# A nanobody against a Streptomyces prevent-host-death antitoxin

The nanobody covered a surface made mostly of loops on a type II toxin-antitoxin system prevent-host-death family antitoxin from an unclassified Streptomyces. The site joined a histidine-proline-isoleucine stretch, the acidic end of a helix and the largely nonpolar C-terminal tail.

Target sequence: MSTPEPSVERPSVTMDDIKNRWTERVVRPARSGTTQVVTYRGHDACKLMPAEEFEAFRESHPIATTEYKAYDAKRLRAEIVRACEEEGRAALVSAGGRRPVFAFVPLGYPAL

Starting nanobody: EVQLVESGGGLVQAGGSLRLSCVASGITLGKGFMAWYRQPPGNERDWVATIASDYTLYADSVKGRFTVSRDNAKNTLYLQMNSLEPEDTATYYCWDAKNEIWGQGTLVTVSS

Computed backbone of the complex, before any changes:
Amino acid sequence: MSTPEPSVERPSVTMDDIKNRWTERVVRPARSGTTQVVTYRGHDACKLMPAEEFEAFRESHPIATTEYKAYDAKRLRAEIVRACEEEGRAALVSAGGRRPVFAFVPLGYPAL
Amino acid sequence: EVQLVESGGGLVQAGGSLRLSCVASGITLGKGFMAWYRQPPGNERDWVATIASDYTLYADSVKGRFTVSRDNAKNTLYLQMNSLEPEDTATYYCWDAKNEIWGQGTLVTVSS
């Protein structure tokens, strides 16, 4: 069994970024393939993972998933983050259309 | 310190049953995402089962035979394995997504 390597500081976003800097801090990094840690109430709560990466992991690491459009994801962000952290659920988000762009996932998803 | 410790593995005849335990120390198991994985000899680690606050998921190969459960009062995750087959021979690991930790593994050997 391998342990995770010690990693460099991971890119992160805040709940304020999700609410107020959506295109710049959430959508564009996801489209560029960047996974980011979401900080919430002073701790790392979950991750934003690009949709293609999530769908690839989902095949071998199943997780209950709810789909959201951007408006609802922004409005319900606290509930979504708590569901990731406390209930082990993912949220797959479409932006500007019907194609998913990224998912909220638990910090340790997938098990590596 | 923070750790997960699996137990309950051993040698069992095909058709038999075993119950694996995964006891957490240094943390309180929540209702979050936890999972069982297994690594057959000479093979990659494969997902077996997931438990979260209000759902469970199972790999097709174990569905109907294995049951994952959690007893938060005992800080323990369980895997009940029935109707064991030689193909279930593997080292079984528990994973806690919130704390991003693996257990040490417990070996299950199913003889024909």

With each chain numbered sequentially, the binder's CDR1 and CDR2 met target Pro62 to Ala64 and Glu87 to Arg89. CDR3 lay against target Leu107, Gly108 and Ala111, and framework aromatics added further packing. All structures and outcomes here were computed, with effects judged by comparing predicted interfaces, and none was measured.

## Round 1: Valine in place of Phe33, alanine in place of Thr50, leucine in place of Ser53

Binder Phe33 rested on target Ile63 and Gly88, while Thr50 grazed target Pro62 and Ser53 lay against target Glu87. The variant ranked far lower than the starting nanobody, which remained the working design. No reliable complex was predicted. Losing the aromatic ring may have mattered, but the three effects could not be separated.

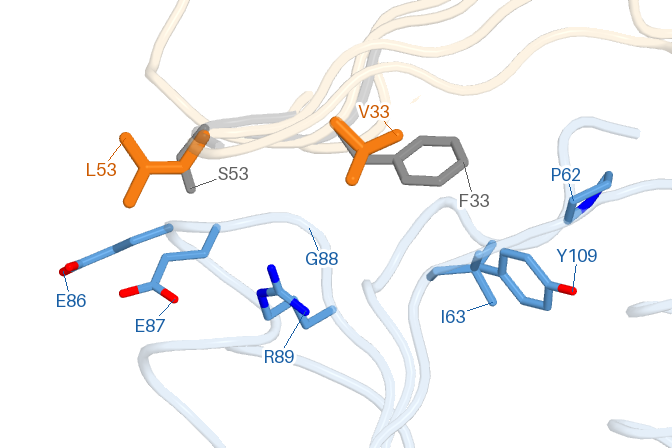
Valine in place of Phe33 and leucine in place of Ser53 are laid onto the earlier pose, with old side chains gray, new ones orange and target residues, including Ile63 and Glu87, blue. Only one of the repeated predictions is pictured each time, with dashes for its possible hydrogen bonds; the text follows the consensus of the predictions, so the two can differ.

## Round 2: Valine in place of Ser53

Binder Ser53, which leaned on target Glu87, was next changed alone. The ranking was essentially unchanged, and serine stayed. Valine made the same contact, suggesting that the serine hydroxyl was dispensable.

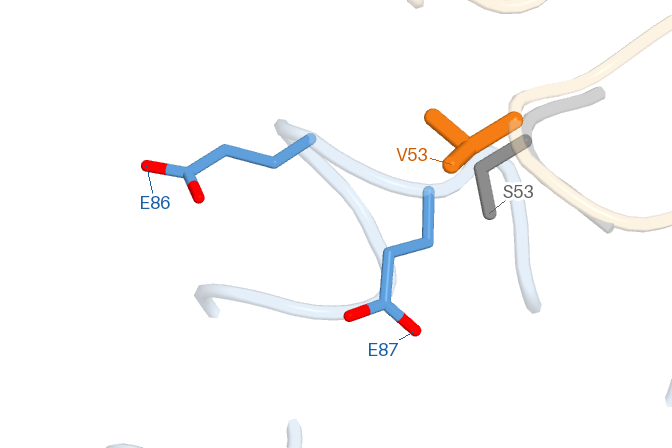
Valine in place of Ser53 is shown with target Glu86 and Glu87.

## Round 3: Tyrosine in place of Gly32, leucine in place of Tyr55, serine in place of Glu100

Binder Gly32 skimmed target Glu85 and Glu86, and Tyr55 hydrogen-bonded to the target backbone at Ala64 and Gly88. Binder Glu100 formed a salt bridge with target Arg10. This combination greatly underperformed the working design in silico and could not be placed with confidence. Lost polar bonds or added bulk could each have been responsible.

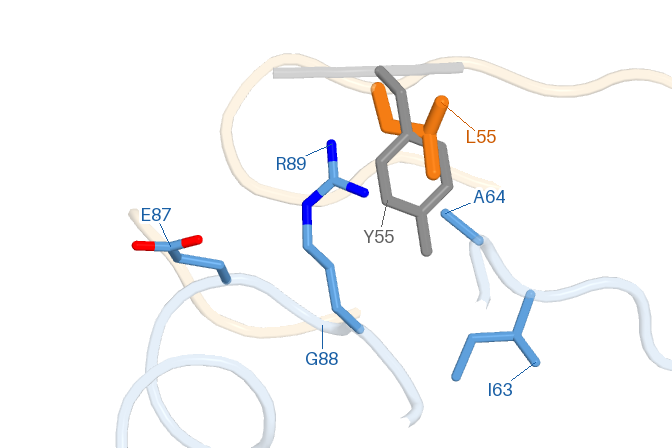
Leucine in place of Tyr55 is overlaid on the earlier pose beside target Ala64, Gly88 and Arg89.

## Round 4: Phenylalanine in place of Thr50

Binder Thr50, in CDR2, made only glancing contact with target Pro62. With phenylalanine there, the design ranked much lower and lacked a dependable binding mode. The ring probably needed more room than the site offered.

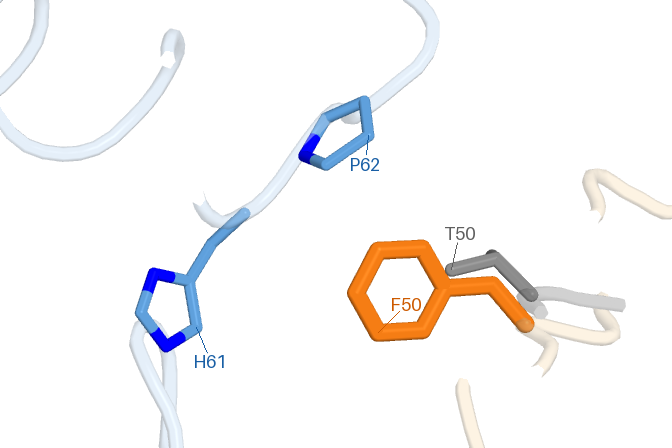
Phenylalanine in place of Thr50 appears with target His61 and Pro62.

## Round 5: Valine in place of Ala52

Binder Ala52 lightly touched target Glu87 and Gly88. Valine underperformed severely in silico, leaving the complex uncertain. Its branched side chain may have kept CDR2 from approaching the end of the target helix.

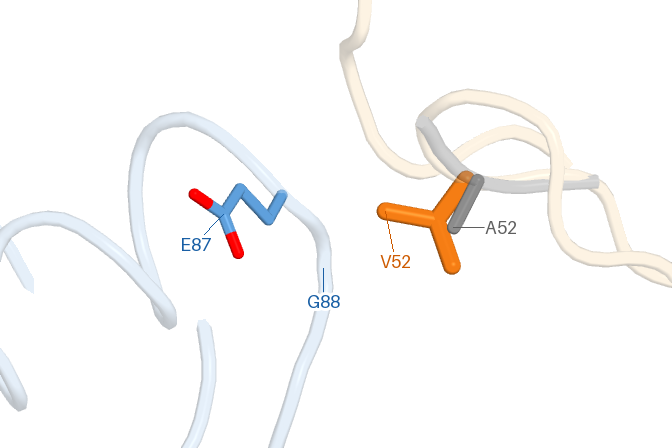
Valine in place of Ala52 is superimposed on the earlier pose near target Glu87 and Gly88.

## Round 6: Phenylalanine in place of Tyr55

Besides making two hydrogen bonds, binder Tyr55 lay against target Ala64 and Arg89. The phenylalanine variant ranked far lower, with no trustworthy placement. Because only the hydroxyl had been removed, its hydrogen bonding was probably important.

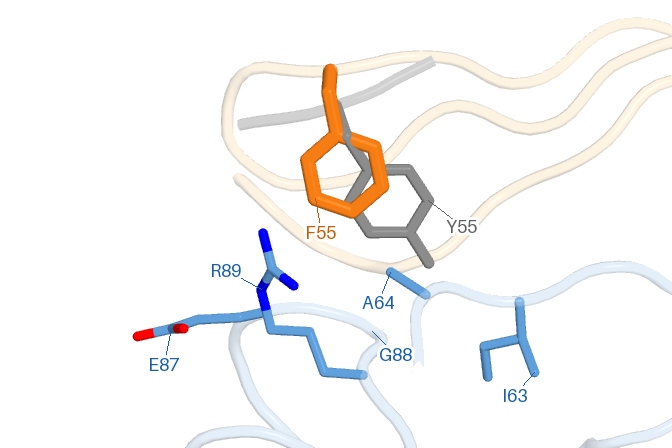
Phenylalanine in place of Tyr55 is laid onto the earlier pose with target Ala64, Gly88 and Arg89.

## Round 7: Leucine in place of Gly32

Binder Gly32 sat just within reach of target Glu85 and Glu86. Leucine sent the ranking sharply lower, and no convincing complex emerged. A nonpolar side chain may have suited these acidic neighbours poorly, or CDR1 may have needed glycine's backbone freedom.

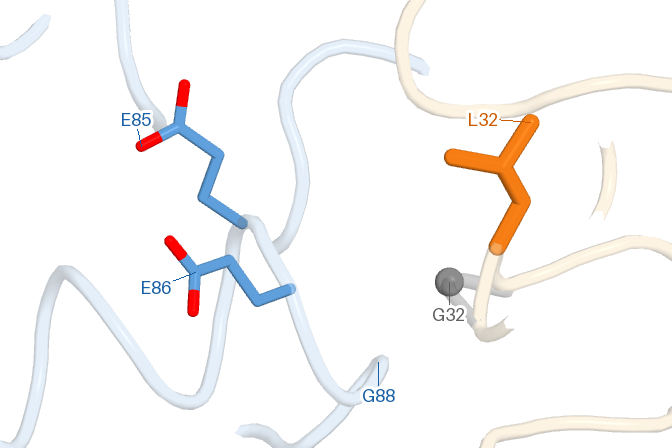
Leucine in place of Gly32 is drawn with target Glu85, Glu86 and Gly88.

## Round 8: Aspartate in place of Glu100

Binder Glu100 paired with target Arg10 and rested on target Leu107 and Gly108. Aspartate underperformed by a wide margin in silico, and its interface could not be modelled reliably. It kept the charge but was one methylene shorter, so reach or packing probably mattered.

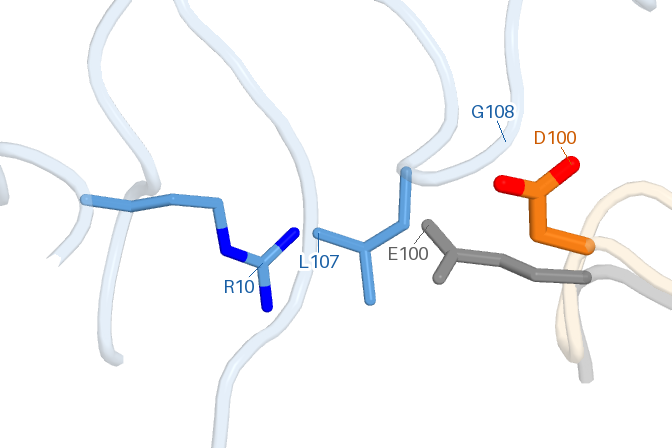
Aspartate in place of Glu100 is shown with target Arg10, Leu107 and Gly108.

## Round 9: Tryptophan in place of Tyr55

Binder Tyr55 bridged two target loops, at Ala64 and Gly88. Tryptophan ranked far below the working design and gave no credible complex. The larger indole can donate a hydrogen bond, but presumably could not reproduce the geometry of tyrosine's hydroxyl.

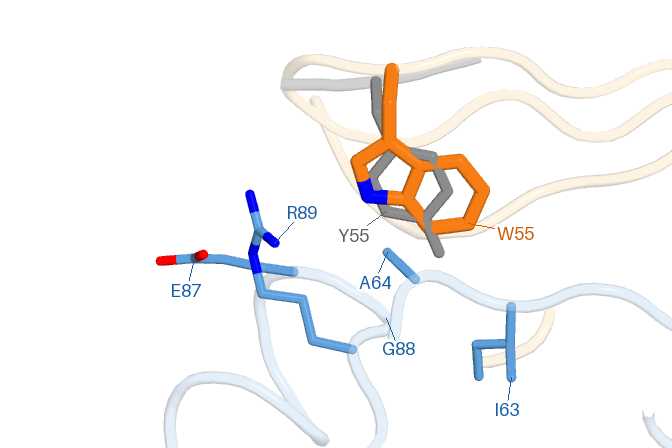
Tryptophan in place of Tyr55 appears with target Ala64, Gly88 and Arg89.

## Round 10: Alanine in place of Leu57

Binder Leu57 covered target Pro62 and Ile63. The alanine variant ranked far higher and became the working design.

Alanine kept only the Pro62 contact. Elsewhere, binder Phe33 reached target Tyr109, binder Ala52 settled against target Gly88, and binder Ser53 gained a backbone hydrogen bond with target Glu87. Some contacts disappeared, including the bond from binder Tyr55 to target Ala64. The smaller side chain may have let the nanobody seat itself differently.

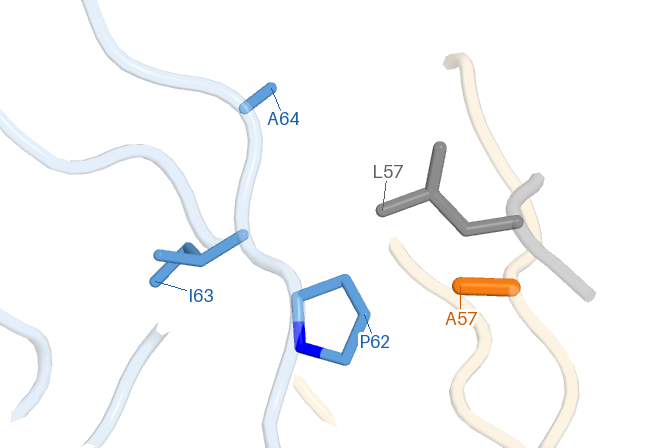
Alanine in place of Leu57 is drawn with target Pro62, Ile63 and Ala64.

## Round 11: Tyrosine in place of Lys31, glycine in place of Ala52, leucine in place of Ala57

Binder Lys31 brushed target Glu86 and Glu87, while Ala52 contacted target Gly88 and Ala57 met target Pro62. Together the changes outperformed the working design in silico, and all three were carried forward.

The new Tyr31 and Gly52 touched the target only lightly, and Leu57 regained target Ile63. Binder Thr50 and Tyr55 gained hydrogen bonds to the target backbone at Pro62 and Ala64, respectively, although binder Lys98 lost a salt bridge with target Glu86. Leucine was therefore acceptable in this setting, perhaps because glycine made room within CDR2, but no single change could be credited.

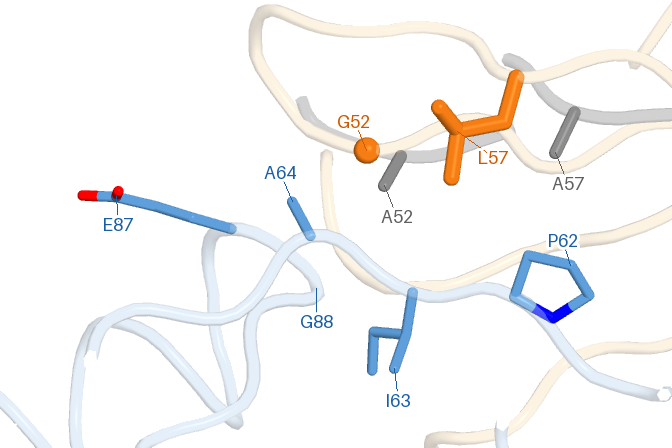
Leucine in place of Ala57 and glycine in place of Ala52 are shown with target Pro62, Ile63, Glu87 and Gly88.

## Round 12: Glutamine in place of Asp54

Binder Asp54 formed a salt bridge with target Arg89. The change ranked much lower. Glutamine found no lasting partner, and binder Glu100 lost contact with target Leu107. A neutral amide was probably a poor substitute for a carboxylate facing arginine.

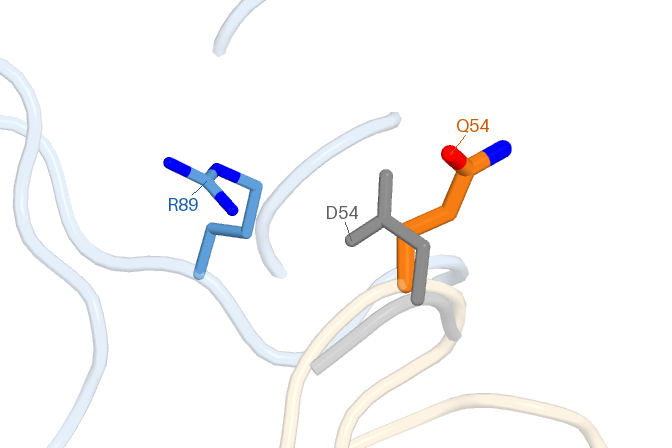
Glutamine in place of Asp54 appears with target Arg89.

## Round 13: Valine in place of Tyr31, isoleucine in place of Phe33, methionine in place of Tyr55

Binder Tyr31 grazed target Glu86 to Gly88, Phe33 nestled among target Ile63, Gly88, Pro106 and Tyr109, and Tyr55 bridged target Ala64 and Gly88. Without these three rings, the design heavily underperformed in silico and had no reliable placement. Earlier rounds made Tyr55 a likely cause, though the other changes may have contributed.

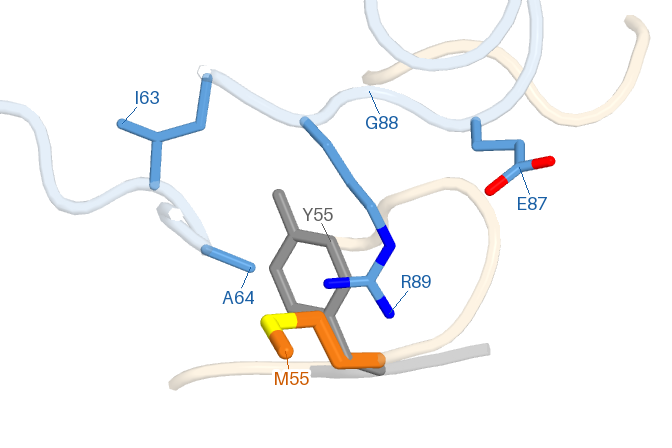
Methionine in place of Tyr55 is overlaid on the earlier pose near target Ala64, Gly88 and Arg89.

## Round 14: Tyrosine in place of Phe33

Binder Phe33 sat where the three target segments met, touching Ile63, Gly88, Pro106 and Tyr109. Tyrosine ranked higher and entered the working design. It preserved those contacts and added a hydrogen bond to the backbone of target Pro62, which likely explained the gain.

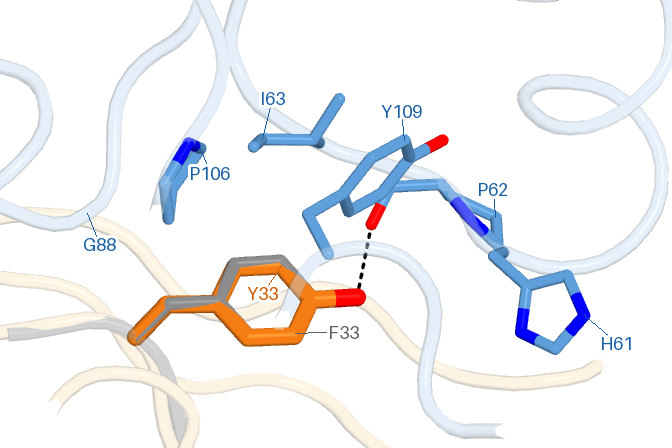
Tyrosine in place of Phe33 is drawn with target Pro62, Ile63, Gly88, Pro106 and Tyr109.

## Round 15: Glycine in place of Ala97

Binder Ala97 lay against target Gly108, and their backbones shared a hydrogen bond. Glycine ranked about level with the working design and was not adopted. The backbone bond survived, while binder Tyr33 gained contact with target Gly108 but lost its Pro62 bond and Gly88 packing. The contacts did not explain why those losses cost so little.

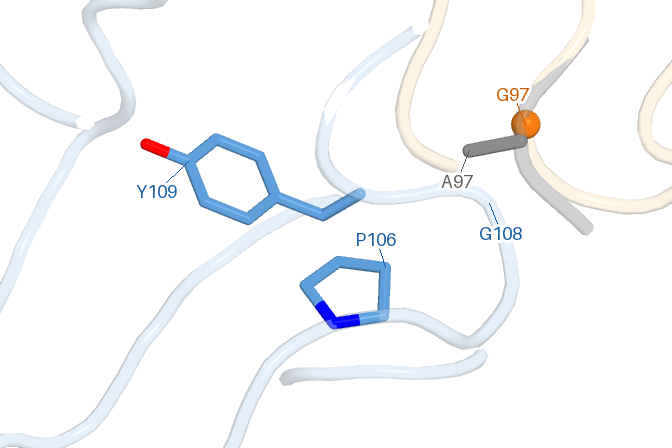
Glycine in place of Ala97 is shown with target Pro106, Gly108 and Tyr109.

## Round 16: Histidine in place of Ala97

Binder Ala97, still resting on target Gly108, was next exchanged for histidine. This variant ranked far lower. Histidine kept the backbone bond and reached target Pro106, but binder Tyr33 lost both its packing there and its bond to target Pro62. Binder Tyr55 also lost its bond to target Ala64. The imidazole probably competed with Tyr33 for space and disturbed the wider interface.

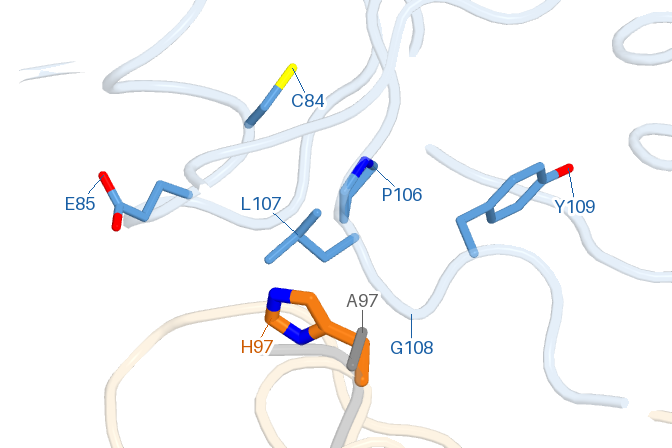
Histidine in place of Ala97 appears with target Pro106, Leu107, Gly108 and Tyr109.

## The final design: Tyrosine in place of Lys31 and Phe33, glycine in place of Ala52

The best design came from round 14. It ranked far higher than the starting nanobody, and its interface was predicted with confidence.

Final sequence: EVQLVESGGGLVQAGGSLRLSCVASGITLGYGYMAWYRQPPGNERDWVATIGSDYTLYADSVKGRFTVSRDNAKNTLYLQMNSLEPEDTATYYCWDAKNEIWGQGTLVTVSS

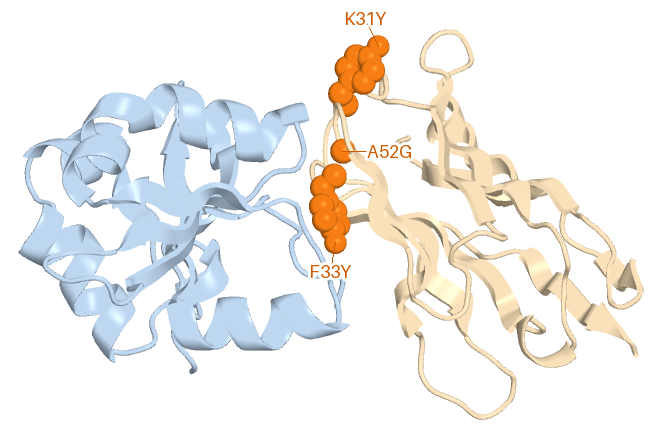
The final complex is shown with the target pale blue, the binder pale orange and the side chains that differ from the start as orange spheres.

The predictions favored a binder whose aromatic side chains both packed against the target's loops and hydrogen-bonded to their backbone. Binder Tyr33 bonded to target Pro62, Tyr55 to target Ala64 and Gly88, and Trp95 to target Gly108. Framework Tyr37, Trp47 and Trp102 covered target His61, Pro62 and Ala111, although these three and Trp95 were never varied.

They also favored aspartate at binder position 54, opposite target Arg89, and glutamate over aspartate at 100, where the final design kept its packing on the target's tail without the Arg10 salt bridge. Position 53 accepted serine or valine, and position 57 took alanine or leucine depending on the surrounding sequence. The changes to avoid, according to the predictions, were replacing Tyr55, neutralizing Asp54, shortening Glu100 and adding bulk at binder positions 32, 50, 52 or 97, where small residues seemed to let the two backbones approach closely.